Student: How does a small helical binder cover a surface where oily side chains sit beside acidic ones? Burying the first is usually favorable, but burying the second without a partner costs energy. That is the problem on photosystem I assembly protein Ycf3 from Flavobacteriaceae.

The target sequence is: MNYIKIIITFVGMFLTTVTFSQNKLVELYQTGTANFSTGKFEKAIKNYTELLKIVDDSSLQKTCYINRGLSYDRLRKYDLAITDFTEAIKRDSADLASFIDRGLSKMHAGYLEKAKEDYQYVVTQNNNHSMMEAALYWLARIHSSEGNYEEVVKNCDQYLKINPKDYEVHFIRGTANDMLGAFEESIKDYTKVIELKPNIKEAYANRGTAKINILTTRGTITPSKEQTKDACIDLKKAYELGDKVIEDLVFVYCDNK

The starting minibinder is: MLEEFRKLDIPAMTAEEARQYIHLAAEQLRELDTSDPDYSEYMYFFRLFVQQWKKARITEARQ

Tutor: Every structure and binding verdict here is computed, with nothing measured. The binder lays helices 2 and 3 across a mostly helical site, including a hydrophobic patch at target Leu249, Val252 and Tyr253 and a polar region around target Asp178. Binder positions run to 63, so higher numbers belong to the target. Each mutant is built on and compared with the running best, initially the starting design.

Student: What does p.Arg57Tyr do in helix 3?

Tutor: Predicted affinity stays about level, so the swap is not kept. Arg57 forms a salt bridge with target Asp243, hydrogen-bonds to Asn206 and touches Glu202. Tyrosine instead meets Phe171 and hydrogen-bonds to Glu202, perhaps an even exchange.

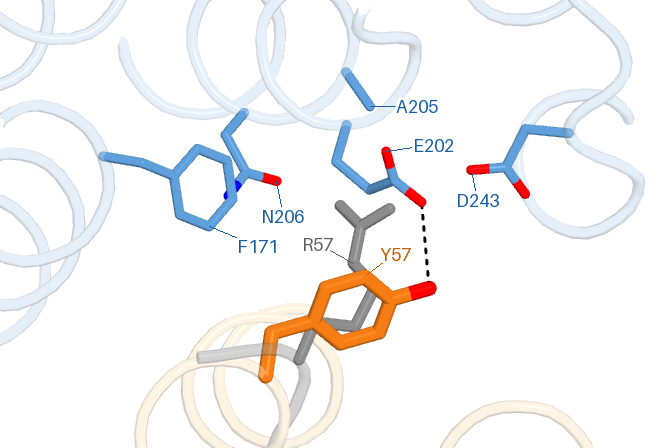
The p.Arg57Tyr swap, with the old side chain gray, the new one orange, and target residues including Phe171, Glu202 and Asp243 blue. Here and below, any dashes link polar atoms that lie close in one sampled model; only those that persist from model to model count as bonds in the text.

Student: And p.Lys54Tyr, a turn away?

Tutor: This mutant is expected to be a weaker binder. Lys54 pairs its charge with target Asp178, hydrogen-bonds to Thr209 and lies against Met179 and Asn206. Tyrosine hydrogen-bonds to Asp178 and Tyr190, but a rigid, neutral ring may suit this spot less well than a flexible cation.

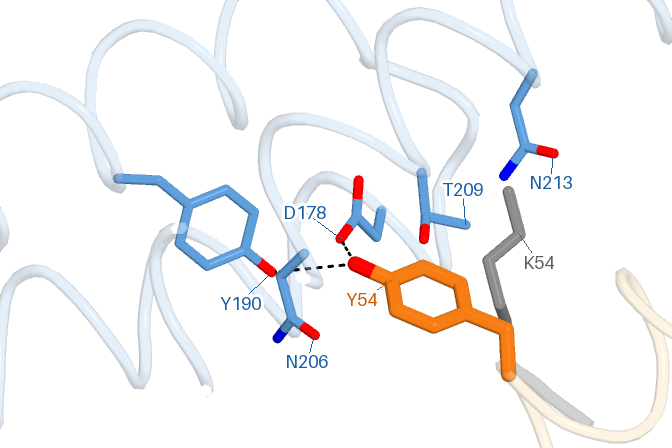
The p.Lys54Tyr swap near target Asp178, Tyr190 and Thr209, with the old binder laid onto the new pose.

Student: What about p.Phe46Asn/p.Lys54Ser, both in helix 3?

Tutor: Predicted affinity decreases sharply. Phe46 covers target Leu249, Val252 and Tyr253, whereas asparagine only grazes Tyr253. Ser54 scarcely reaches Asn206 and loses the salt bridge. Either loss could matter, and this mutant cannot separate them.

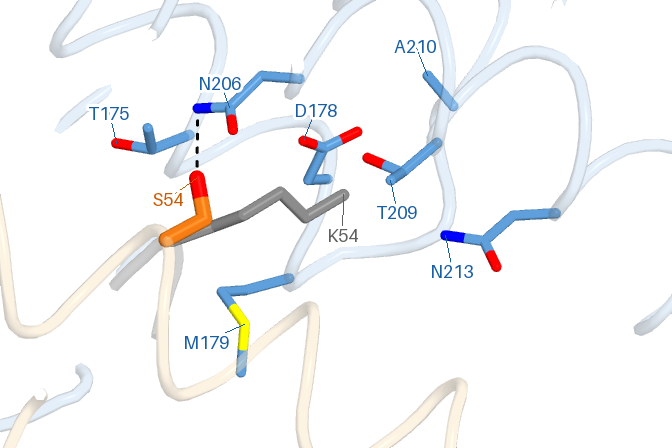
The p.Lys54Ser swap among target Asp178, Met179, Asn206 and Thr209.

Student: How does p.Met43Val fare, earlier in that helix?

Tutor: It is predicted to bind about as tightly, and the starting design stays. Methionine rests on target Val252 and Tyr253, while valine touches Ile221 in a loop. One hydrophobic contact seems to stand in for the others.

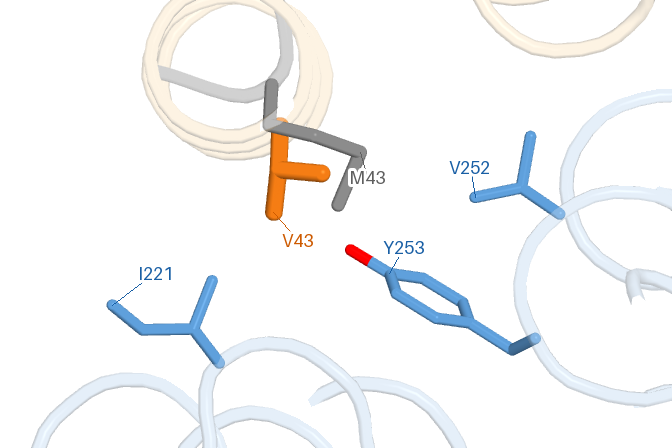
The p.Met43Val swap beside target Ile221, Val252 and Tyr253.

Student: What happens with p.Arg30His/p.Phe46Asp?

Tutor: The mutant is expected to be a far weaker binder. Originally Arg30, in helix 2, leans on target Phe251, and Phe46 covers the hydrophobic patch. The mutant cannot be placed reliably, so its contacts are unknown. A carboxylate facing that patch is a plausible liability, since it would shed water without gaining a countercharge.

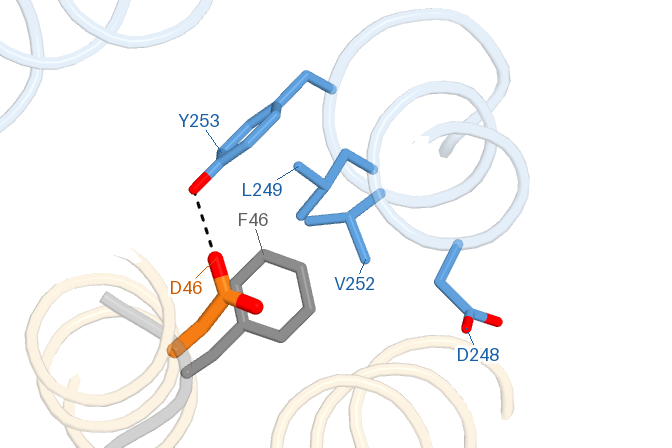
The p.Phe46Asp swap with target Asp248, Leu249, Val252 and Tyr253.

Student: And p.Lys54Val/p.Arg62Phe?

Tutor: Predicted affinity hardly changes, and neither swap is carried forward. Val54 loses the salt bridge and just brushes target Thr209. At the end of helix 3, Arg62 has a salt bridge to Glu168 and a hydrogen bond to Tyr137. Phenylalanine gives up both, stays against Arg141 and adds Ser144 and Ile172. That packing might offset the loss of lysine, or valine might simply be tolerated.

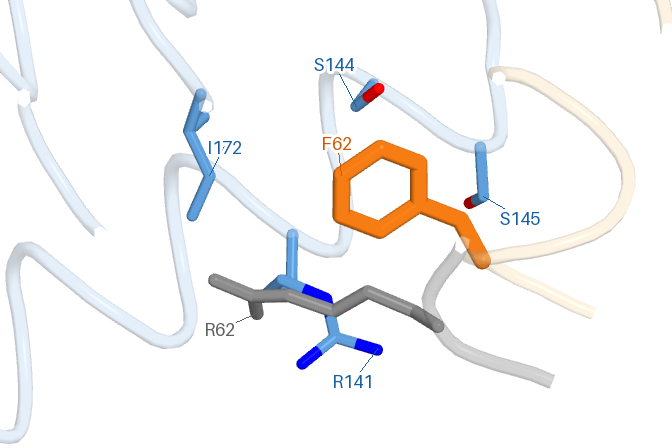
The p.Arg62Phe swap near target Arg141, Ser144 and Ile172, with the old binder laid onto the new pose.

Student: What does p.Arg30His do alone?

Tutor: It is predicted to bind more weakly. Histidine keeps the contact with target Phe251 and even adds a hydrogen bond to Asn256, so the local contacts do not explain the decline.

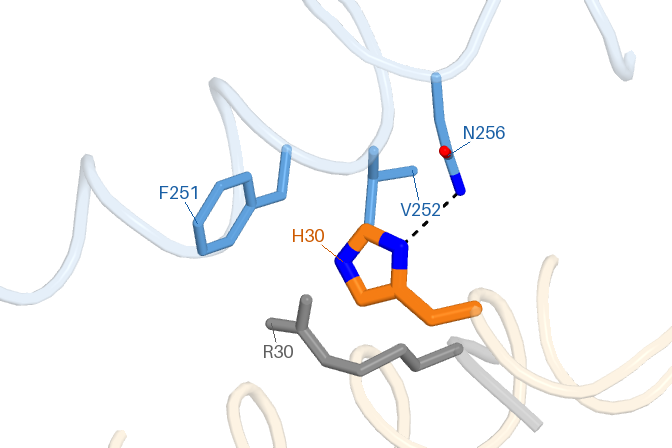
The p.Arg30His swap beside target Phe251, Val252 and Asn256.

Student: How about p.Met43Leu/p.Arg62Asn?

Tutor: Predicted affinity increases, and this becomes the running best. Leu43 keeps target Tyr253 and trades Val252 for the loop residue Thr222. Asn62 loses arginine's links to Tyr137 and Glu168, but still touches Arg141 and hydrogen-bonds to it through the binder backbone. Leucine may fit better by the loop, or the helix end may settle better. Neither swap can take the credit alone.

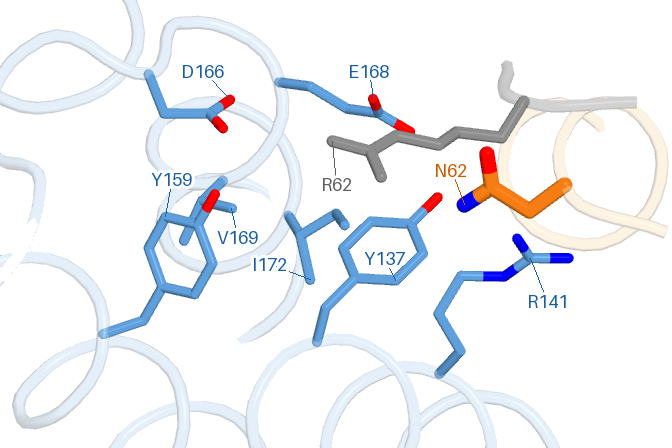
The p.Arg62Asn swap among target Tyr137, Arg141 and Glu168.

Student: On that background, what does p.Phe46Tyr/p.Lys55Leu do?

Tutor: It is predicted to bind much more weakly. In the running best, Phe46 sits on the hydrophobic patch and Lys55 touches target Met179. No dependable arrangement emerges for the mutant. Tyrosine's hydroxyl may be hard to bury, but the swap at 55 could also be responsible.

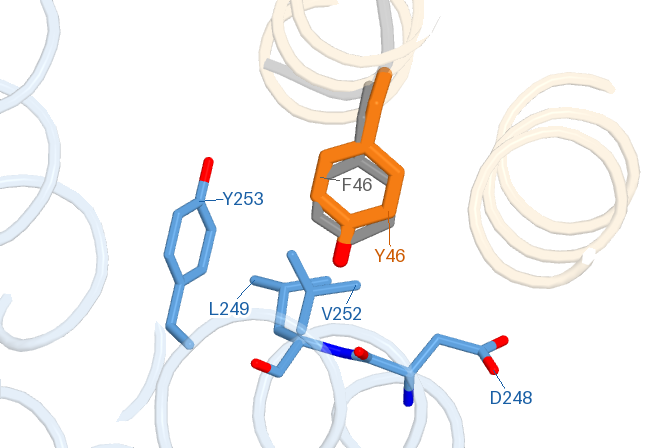
The p.Phe46Tyr swap with target Leu249, Val252 and Tyr253.

Student: And p.Leu43Met/p.Lys55Ile?

Tutor: A weaker binder is expected. Met43 returns to target Val252 and Tyr253, leaving Thr222, while Ile55 touches Met179 as lysine does. Binder Gln51 also loses its hydrogen bond to Asp178. Undoing the leucine or removing a positive charge near that acid could each contribute.

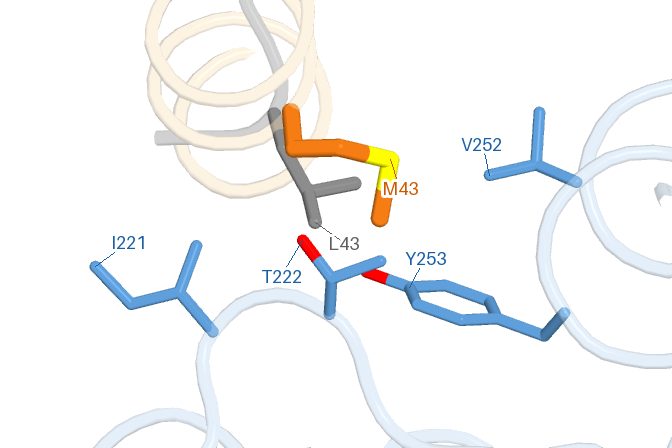
The p.Leu43Met swap beside target Ile221, Thr222, Val252 and Tyr253.

Student: What comes of p.Ile22Lys/p.Gln51His, in helices 2 and 3?

Tutor: Predicted affinity decreases greatly. Ile22 makes a nonpolar contact with target Val245, whereas lysine hydrogen-bonds to that residue's backbone and forms a salt bridge with Asp248. His51 touches Met179 but lacks glutamine's hydrogen bonds to Asp178 and Asn213. The new salt bridge apparently cannot repay the losses, though the blame cannot be divided.

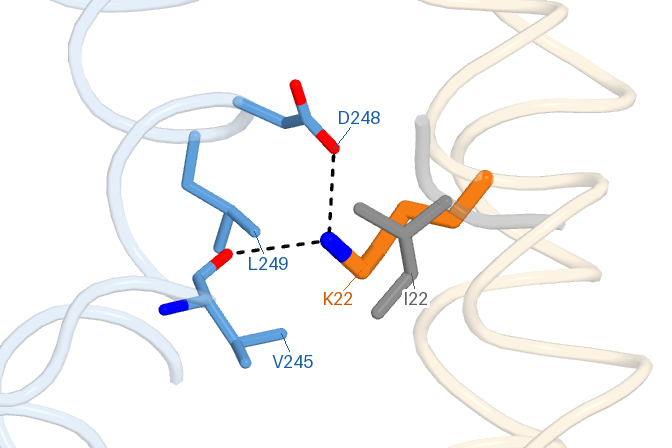
The p.Ile22Lys swap near target Val245, Asp248 and Leu249.

Student: How does p.Lys54His compare?

Tutor: It is expected to be a much weaker binder. Histidine touches target Asn206 and Thr209, but the salt bridge to Asp178 and the hydrogen bond to Thr209 disappear, as do the hydrogen bonds of binder Gln51. This shorter, mostly neutral ring seems to unsettle the surrounding polar network.

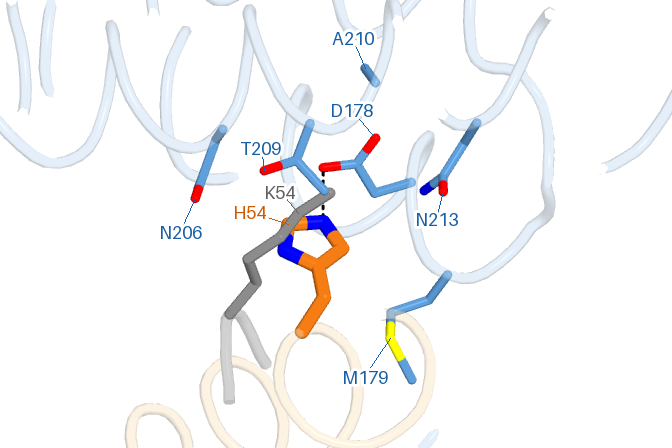
The p.Lys54His swap among target Asp178, Asn206, Thr209 and Asn213.

Student: What about p.Phe46Glu?

Tutor: There is a large decrease in predicted affinity. Glutamate still reaches target Leu249 and Tyr253, hydrogen-bonding to the latter, but loses Val252. This swap isolates position 46 and suggests that the patch prefers a broad nonpolar face to a charge.

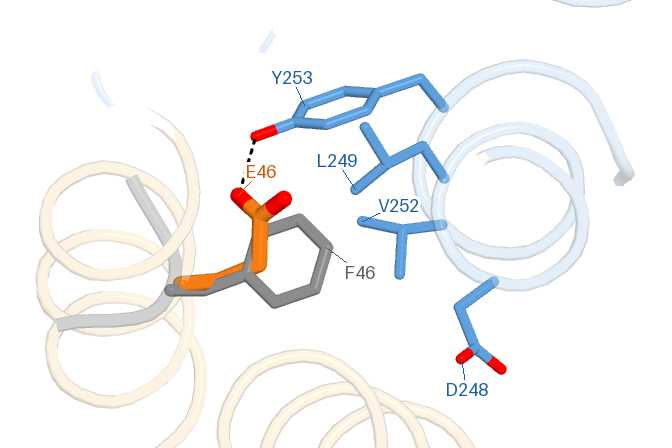
The p.Phe46Glu swap with target Asp248, Leu249, Val252 and Tyr253.

Student: And p.Trp53Ile, in the same helix?

Tutor: Predicted binding is essentially unchanged, so tryptophan stays. Its ring spans target Asp243, Val245 and Ile246, while isoleucine reaches only Val245. The extra coverage appears to add little.

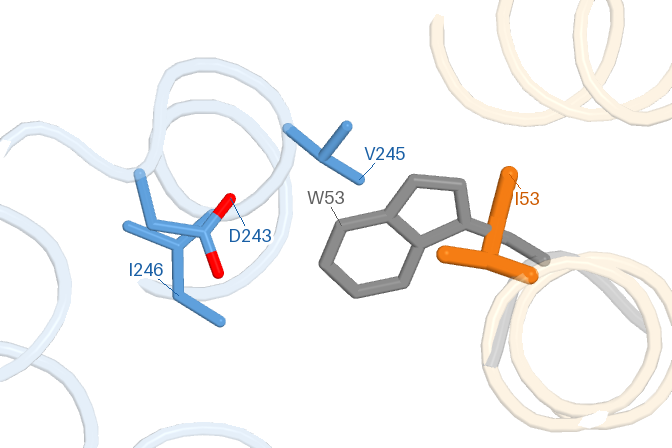
The p.Trp53Ile swap beside target Asp243, Val245 and Ile246.

Student: What does p.Arg19Ala do in helix 2?

Tutor: The mutant is predicted to bind more tightly and becomes the running best. Both side chains touch target Val245, and elsewhere binder Leu43 gains Ile221 while contacts with target Lys257 vanish. These shifts offer no clear explanation. Alanine favors helices and has no long chain to immobilize, which may help.

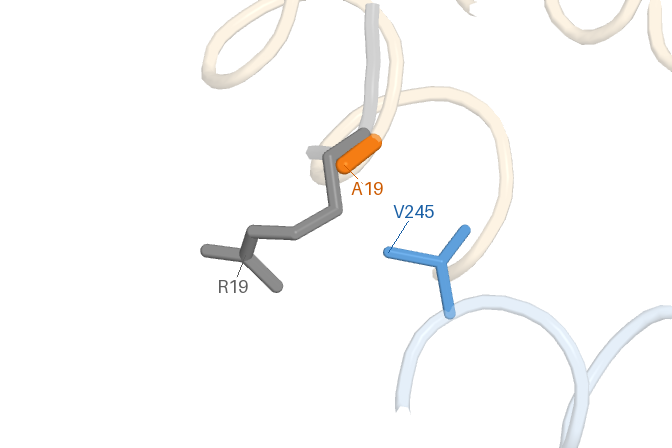
The p.Arg19Ala swap next to target Val245.

Student: Which design ranks best overall?

Tutor: The one carrying p.Arg19Ala/p.Met43Leu/p.Arg62Asn, which is expected to be a far stronger binder than the start.

Its sequence is: MLEEFRKLDIPAMTAEEAAQYIHLAAEQLRELDTSDPDYSEYLYFFRLFVQQWKKARITEANQ

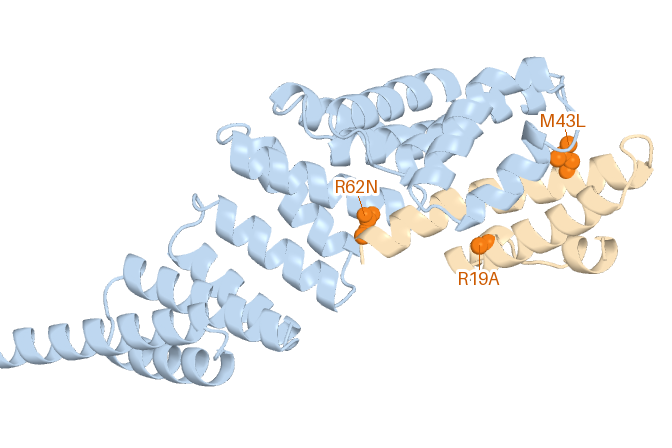
The whole final complex, with the target pale blue, the binder pale orange and side chains that differ from the start as orange spheres.

Student: So what does this target want from a binder?

Tutor: The predictions favor a helix 3 that answers both kinds of surface. Phe46 covers target Leu249, Val252 and Tyr253, while Lys54 and Gln51 supply a charge and hydrogen bonds around target Asp178. Every mutant replacing Phe46 is predicted to bind far more weakly, though only glutamate appears alone. Tyrosine and histidine are disfavored at 54, while valine there breaks even in the company of Phe62.

Around that core, the predictions favor small Ala19, arginine over histidine at 30, and Leu43 together with Asn62. Positions 53 and 57 tolerate isoleucine and tyrosine respectively. Ile22, Gln51 and Lys55 seem worth keeping, on the evidence of paired swaps only. Avoid giving up nonpolar coverage of the patch for polar or acidic groups, even when the exchange brings a new hydrogen bond.